Fitting a Helical Minibinder to Ribosome-Binding Factor A

A lone tyrosine, set on a strand, was the only aromatic residue in this site on ribosome-binding factor A from unclassified Gammaproteobacteria. The rest of the site lay mostly on helices and mixed aliphatic side chains with polar and charged ones, many of them acidic. Every structure and outcome described here was computed, and none rests on a binding measurement.

The target sequence, possibly one domain of the protein, was: MTSNRILQLEDLLKREISQIILTKVKDDRFKSFNIIDVKAASDLSSAKVYFSIINGNESDVPEIKFLEKFSSMIRSQVASEVVLKKVPKLKFVYDNTLYEANSIDDLLKSLNE

The starting binder, 63 residues forming two helices joined by a loop, was: MSRKERLKEFARFLARYIILLQERLDEMAEKGILDAEERERLYDEKDAAMRMLREVIEEVKKA

Structure prediction before any mutation:
């Protein structure tokens, strides 16, 4: 039962964060964030927000201080737009490794140069 | 087998492991499997494997 509420929260957060980025974020560093998945802690105190960068890579990931400021801004926007008793703290986590894992042979071949 | 070749084989193993972990997470979501403890464990394993893959790829570049 609590697990079903966590999954519902994660789906809500994924949709709302994606929508906020699409419609309200003007900073070029963050506009290209593509939200892949959200994993909330079981006590709902925090959530990891996994993202990739459209037409980008790990070198395009903003410095941690800017990510922390961005996460606070997104959390505030979520709190203002949805009715939740508690919005978890958000930690944005770069995740391009699934794409790289699916292409591992091509990646390794390119390193033989 | 050279060090570089061993690193590449380890990278391939990690890549396959990451894909399997993601497939299990997707399956849990599709089937409505609500074991929060298992889901958290799989995410933690995926995060660790992804960090390790990045380190191994850097070592391949050096080898």
């Amino acid at each position: 039962m609590t697990s079903n509420r966590i999954l519902q929260l994660e789906d809500l957060l994924k949709r709302e964060i994606s929508q906020i980025i699409l419609t309200k974020v003007k900073d070029d560093r963050f506009k290209s964030f593509n939200i892949i998945d959200v994993k909330a802690a079981s006590d709902l105190s925090s959530a990891k927000v996994y993202f990739s960068i459209i037409n980008g890579n790990e070198s395009d990931v903003p410095e941690i201080k800017f990510l922390e400021k961005f996460s606070s801004m997104i959390r505030s926007q979520v709190a203002s737009e949805v009715v939740l008793k508690k919005v978890p703290k958000l930690k944005f986590v770069y995740d391009n490794t699934l794409y790289e894992a699916n292409s591992i042979d091509d990646l390794l071949k390119s390193l033989n140069e | 087998m050279s060090r570089k070749e061993r690193l590449k084989e380890f990278a391939r193993f990690l890549a396959r492991y990451i894909i399997l972990l993601q497939e299990r997470l997707d399956e849990m979501a599709e089937k409505g499997i609500l074991d929060a403890e298992e889901r958290e464990r799989l995410y933690d394993e995926k995060d660790a494997a992804m960090r390790m893959l990045r380190e191994v790829i850097e070592e391949v570049k050096k080898a």

This binder could not be placed on the target with confidence. It served as the first best design so far, and each candidate was made from, and compared with, whichever design held that place.

The first candidate carried Ala11→Glu + Asp47→Thr and came out behind in the prediction. It added a negative charge to the binder's first helix and removed one from the second. Neither version had a dependable pose, so no contact could account for the decline.

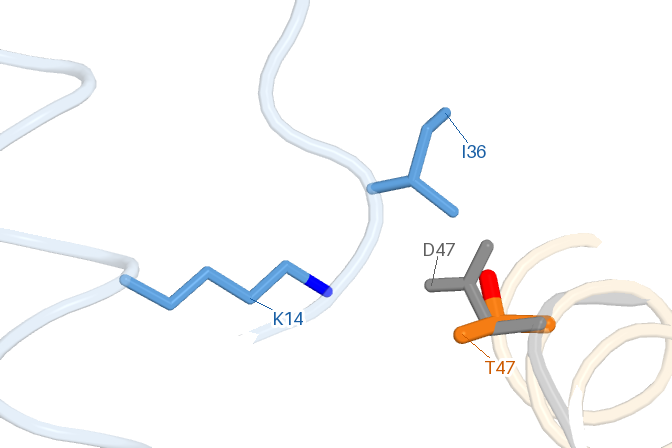
Asp47→Thr near target Lys14 and Ile36, with the old binder laid onto the new pose and, as in all close-ups, the old side chain gray, the new one orange and target residues blue. Here and below, any dashes link polar atoms that lie close in one sampled model; only those that persist from model to model count as bonds in the text.

Arg12→Lys + Ala36→Leu left predicted binding about the same. The first helix kept its positive charge and the second gained a bulkier hydrophobic side chain, but the binder's placement remained uncertain. Neither substitution was retained.

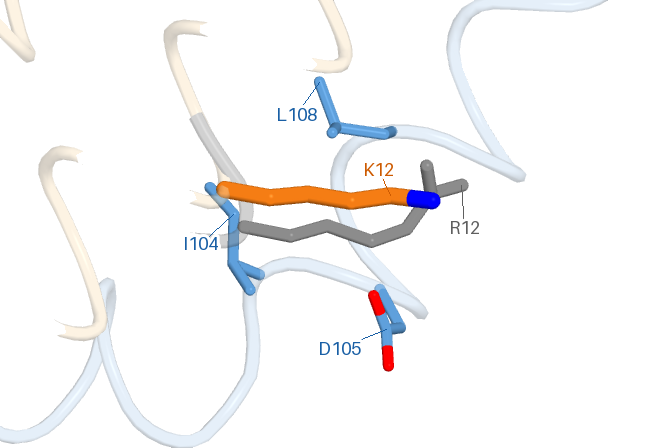
Arg12→Lys beside target Ile104, Asp105 and Leu108.

With Gln22→Phe + Ile33→Leu, the prediction was again roughly level. An aromatic ring replaced an amide in the first helix, and a loop residue became its isomer. No reliable interface emerged, and the starting design stayed.

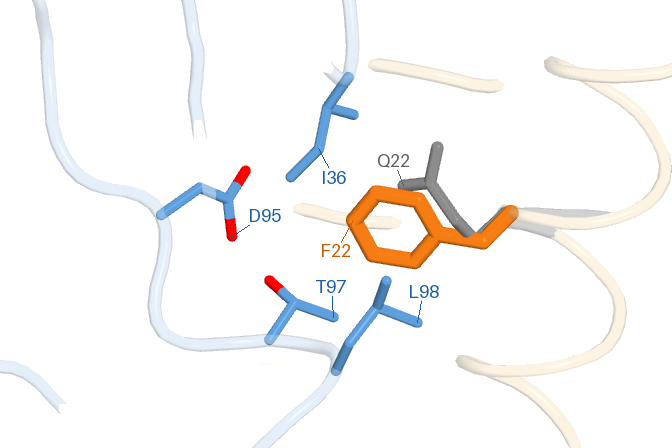
Gln22→Phe near target Ile36, Asp95, Thr97 and Leu98, with the old binder laid onto the new pose.

Lys8→Met + Arg54→His was expected to bind about as well as the starting design. Giving up a basic side chain in each helix did not settle the binder on the target, and the pair was set aside.

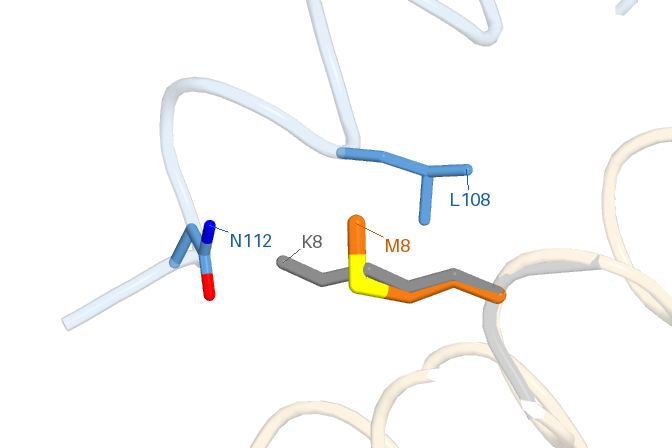
Lys8→Met near target Leu108 and Asn112, with the old binder laid onto the new pose.

Ala36→Ile, tried alone, made little difference to predicted binding. Like leucine before it, this larger side chain early in the second helix brought no trustworthy pose, and it was not kept.

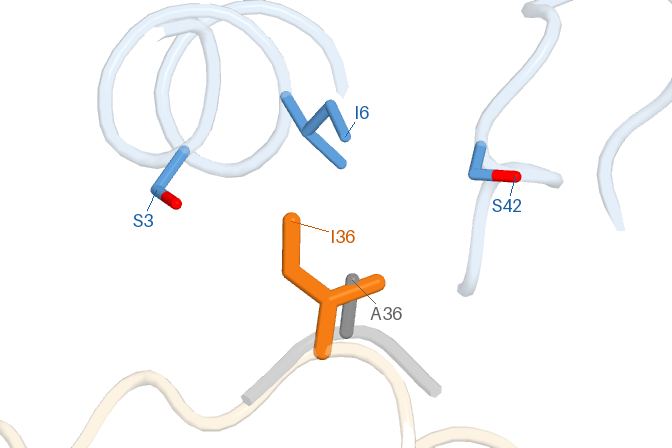
Ala36→Ile beside target Ser3, Ile6 and Ser42.

The candidate with Arg39→Tyr + Lys61→Gln was expected to be a weaker binder. Both substitutions removed positive charge from the second helix, which might have been unhelpful against an acidic site, but there were no reliable contacts to support that reading.

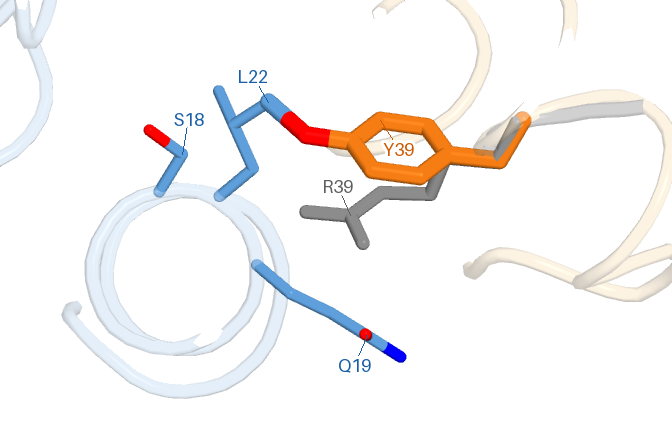
Arg39→Tyr near target Ser18, Gln19 and Leu22, with the old binder laid onto the new pose.

Ala11→Glu + Asp44→Asn came out behind in the prediction. It again added an acid to the first helix while neutralizing one in the second. Glutamate at binder position 11 had now appeared in two unfavorable pairs, which cast suspicion on it, although the pose stayed uncertain and the substitution was never tested alone.

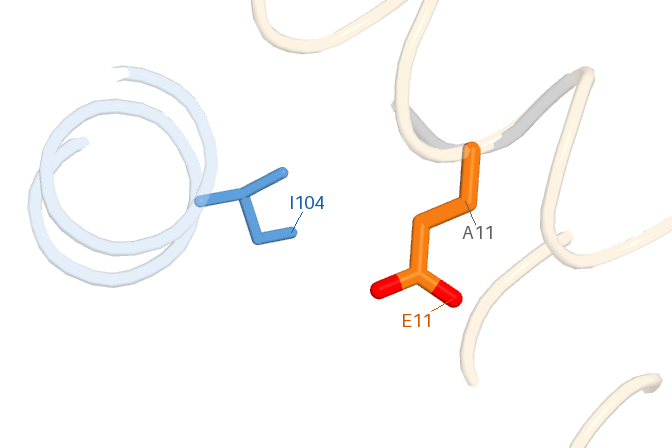
Ala11→Glu near target Ile104, with the old binder laid onto the new pose.

For Arg39→His + Lys61→Met, predicted binding was weaker. The same two positions in the second helix lost their charge, this time to a mostly neutral ring and a hydrophobic chain. With placement still unresolved, their effects could not be separated, and the starting design remained the best design so far.

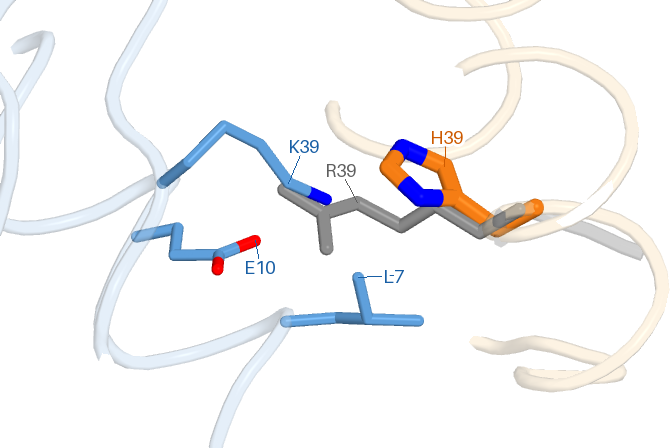
Arg39→His near target Leu7, Glu10 and Lys39, with the old binder laid onto the new pose.

Tyr43→Trp + Arg54→His came out ahead in the prediction, and the binder now had a confident pose. Both residues lay in the second helix. Trp43 packed against the target's strand residues Asp37, Lys39 and Tyr50 and formed a hydrogen bond with Asp37, while His54 formed one with target Glu100. The broad indole ring probably suited this patch because it could cover a tyrosine and the hydrocarbon stem of a lysine while offering an NH group to an acid. His54 had not helped when paired with Met8, but neither substitution was isolated, so they shared the credit. This became the best design so far.

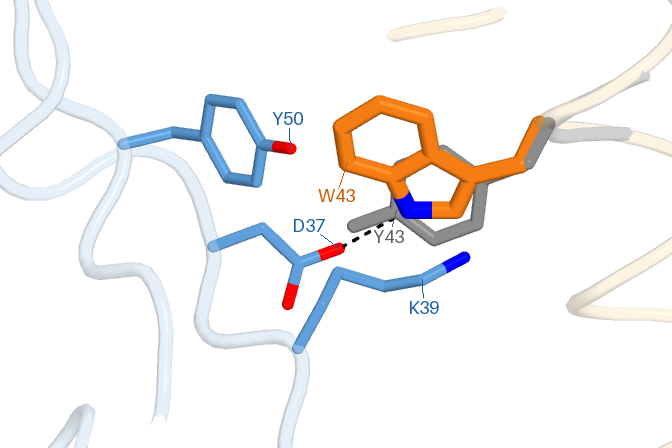
Tyr43→Trp against target Asp37, Lys39 and Tyr50, with the old binder laid onto the new pose.

Lys46→Asn gave weaker predicted binding and was discarded. Binder Lys46, in the second helix, had made no persistent contact with the target, yet replacing it left the pose uncertain again. The contacts did not explain this; the lysine may have contributed through its charge or by favoring a helix more than asparagine does.

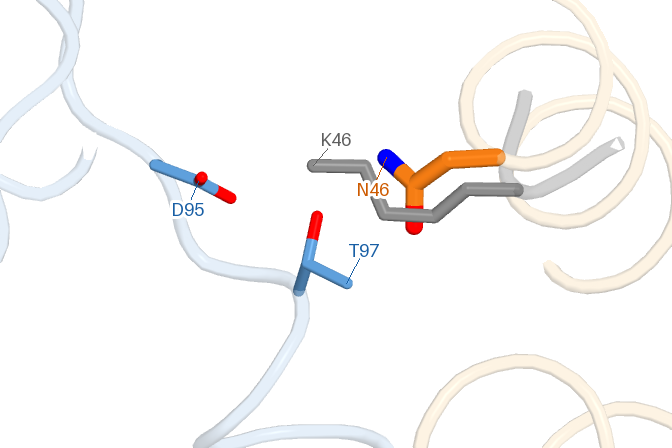
Lys46→Asn near target Asp95 and Thr97.

Arg39→Lys + Met50→His was expected to be a much stronger binder. In the second helix, the new Lys39 did everything the arginine had done: it lay against target Leu7, formed salt bridges with Glu10 and Asp37, and hydrogen-bonded to the backbone of Val38. Met50 had only rested on target Thr97, whereas His50 kept that packing and added hydrogen bonds to Thr97 and Glu100.

Elsewhere, binder Gln22 gained a hydrogen bond to the backbone of target Ile36, and binder Leu34 gained packing and a backbone hydrogen bond with target Asn4, while Trp43 lost its bond to Asp37. A polar ring plausibly matched the hydroxyl and carboxylate better than methionine had, but the interface adjusted too widely to credit either substitution alone. Both were carried forward.

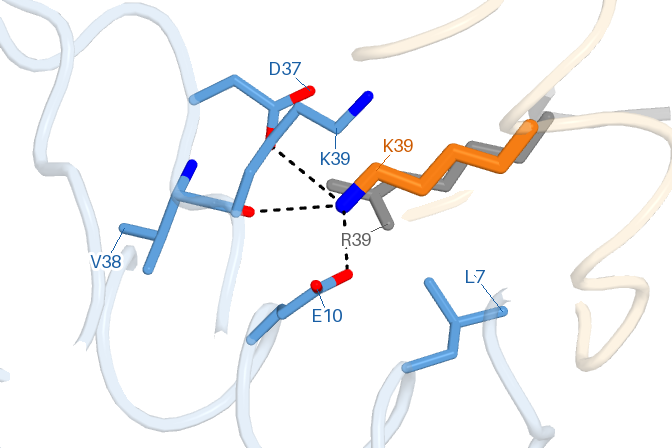
Arg39→Lys among target Leu7, Glu10, Asp37, Val38 and Lys39.

Leu34→Ile + Ile57→Lys came out behind in the prediction. In the binder's loop, Ile34 still touched target Asn4 and Leu7 but lacked the leucine's contact with Gln8 and its backbone hydrogen bond to Asn4. In the second helix, position 57 exchanged hydrophobic contact with target Leu107 for a salt bridge with Glu100, against which binder His54 no longer packed. Binder Lys39 also gained a salt bridge with target Asp11. The new charge pairs apparently did not repay the lost fit, and the candidate was dropped.

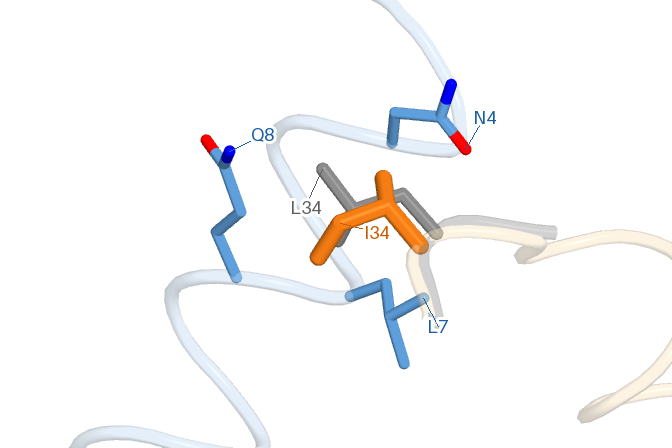
Leu34→Ile beside target Asn4, Leu7 and Gln8.

With Ile19→Tyr + Lys39→Leu, predicted binding was far weaker, and the pose could no longer be trusted. Ile19, in the first helix, had fitted against target Ala101 and Asn102, where tyrosine may have been too large. Leucine at binder position 39 could supply neither the salt bridges to Glu10 and Asp37 nor the hydrogen bond to Val38. Every candidate lacking a basic residue there had fared worse, which suggested a need for the charge, though each had also carried a second substitution.

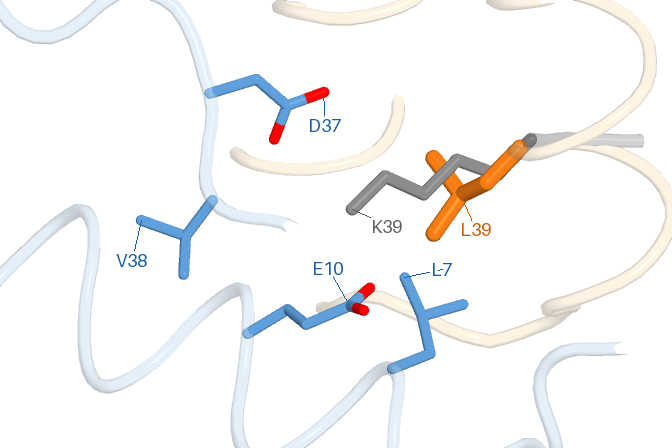
Lys39→Leu near target Leu7, Glu10, Asp37 and Val38, with the variant laid onto the earlier design's pose.

Ile18→Val was expected to be a weaker binder. From the first helix, isoleucine had reached both Thr97 and Ala101 of the target; valine, one carbon shorter, reached only Ala101. The smaller side chain probably left the helices less snugly packed, and isoleucine was retained.

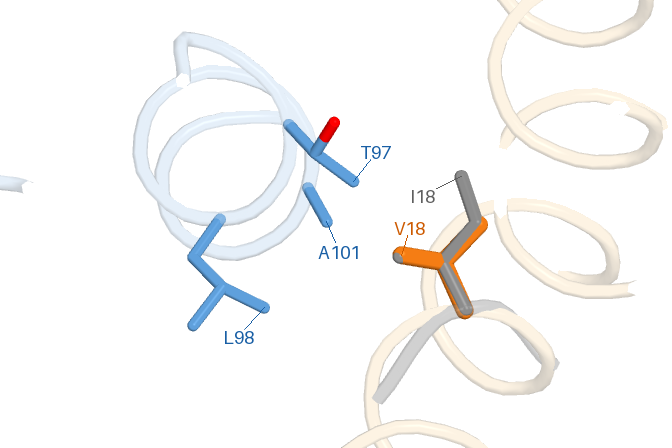
Ile18→Val beside target Thr97, Leu98 and Ala101.

Gln22→Glu came out far behind in the prediction. This first-helix residue still lay against target Leu98, but its hydrogen bond to the backbone of Ile36 disappeared, as did the contacts of binder Leu34 with target Asn4. Glutamate has nearly the shape of glutamine but lacks its hydrogen-bond donor and carries a negative charge. Since neutral phenylalanine had made little difference, albeit in the unsettled starting design, charge near the target's acids was a plausible cause. Glutamine stayed.

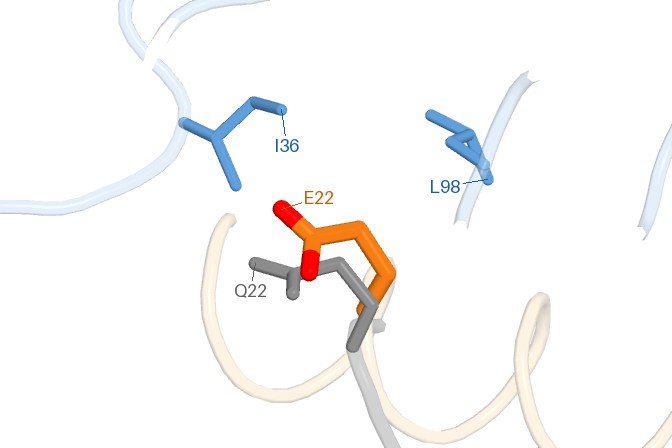
Gln22→Glu beside target Ile36 and Leu98.

Predicted binding was weaker with Ala36→Gly. Near the start of the second helix, Ala36 had nestled against target Thr2 and Ser3 and made a backbone hydrogen bond to Asn4. Glycine only grazed Leu7, and the backbone bond from binder Leu34 to Asn4 was lost too. Removing the methyl group likely cost packing and made this end of the helix more flexible.

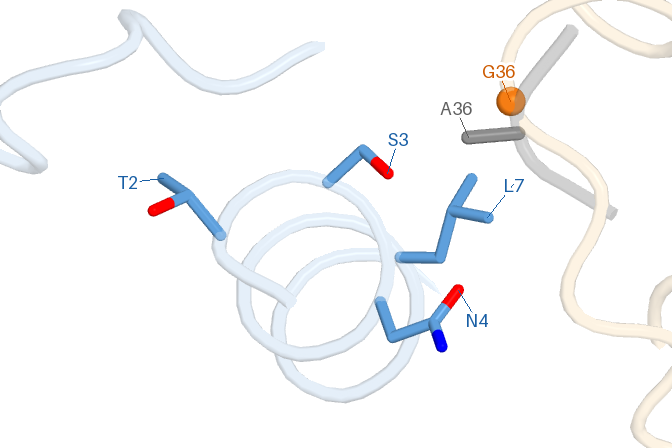
Ala36→Gly near target Thr2, Ser3, Asn4 and Leu7.

Ala36→Leu also came out behind in the prediction. Leucine merely brushed target Asn4 in place of alanine's close contacts, and binder Leu34 lost both its packing and its hydrogen bond with that residue. Alanine thus seemed the appropriate size for a close approach of the two backbones, and it was kept. Larger side chains here had perhaps looked harmless earlier because there was no settled interface to disturb.

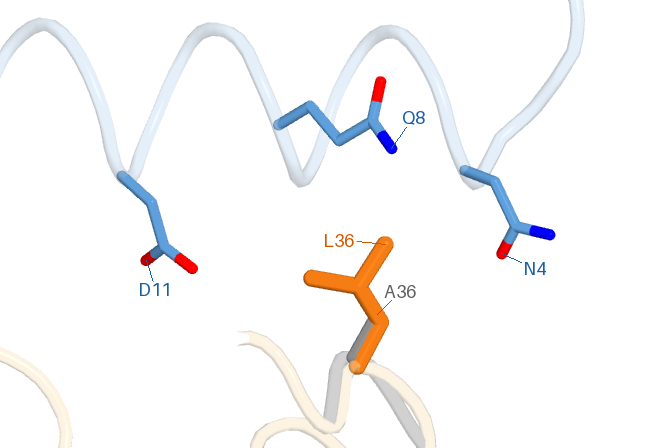
Ala36→Leu near target Asn4, Gln8 and Asp11, with the old binder laid onto the new pose.

The candidate with Ala29→Arg was expected to be a stronger binder. Late in the first helix, alanine had scarcely reached target Asp11 and Arg15. Arginine lay along Asp11 and Lys14 and formed a salt bridge with Asp37. Its reach and charge apparently outweighed its closeness to the positive Lys14, the loss of binder Asp26's salt bridge with that lysine, and the loss of Gln22's hydrogen bond to Ile36. That bond was therefore dispensable here, which suggested that its absence alone had not caused the Glu22 result. Arg29 was kept.

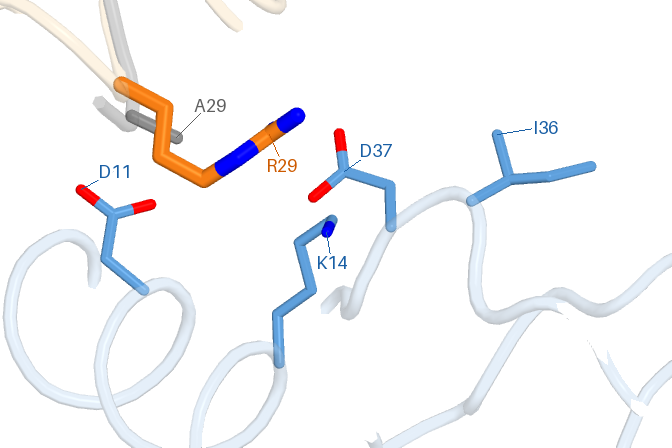
Ala29→Arg among target Asp11, Lys14, Ile36 and Asp37.

This candidate was the best design overall. It differed from the start by Ala29→Arg + Arg39→Lys + Tyr43→Trp + Met50→His + Arg54→His, had a confidently modelled interface, and was expected to be a much stronger binder.

Its sequence was: MSRKERLKEFARFLARYIILLQERLDEMREKGILDAEEKERLWDEKDAAHRMLHEVIEEVKKA

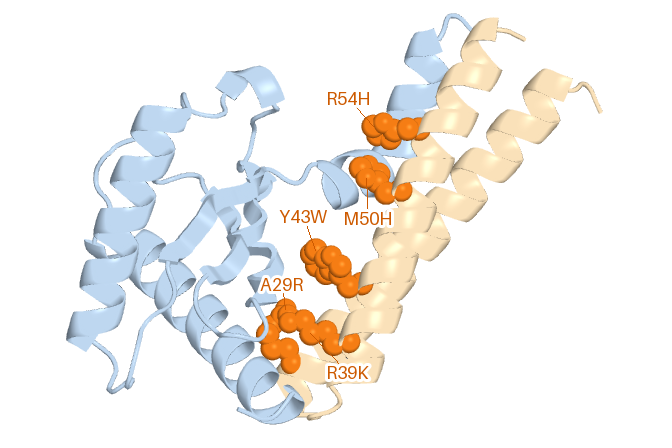
The final complex, with the target pale blue, the binder pale orange and side chains that differ from the start shown as orange spheres.

For this target, the predictions favored long, positively charged side chains at binder positions 29 and 39, serving target Asp37 and, from position 39, Glu10. They favored tryptophan at 43 over the strand patch around target Tyr50, and hydrogen-bonding histidines at 50 and 54 facing the Thr97 and Glu100 patch, although these three were only tested in pairs. Binder Leu34 and a small Ala36 held the backbone close to target Asn4.

Along the target's helix from Leu98 to Leu111, the favored design presented neutral Gln22 and the aliphatic Ala11, Ala15, Ile18, Ile19 and Val60, while binder Arg12 and Lys8 paired with target Asp105 and Glu113; several of these positions were never varied. The predictions argued against an acid at binder position 22, a shorter side chain at 18, glycine or leucine at 36, and asparagine in place of Lys46. More tentatively, they disfavored an acid at 11, an uncharged residue at 39, and trading close packing at 34 and 57 for extra salt bridges.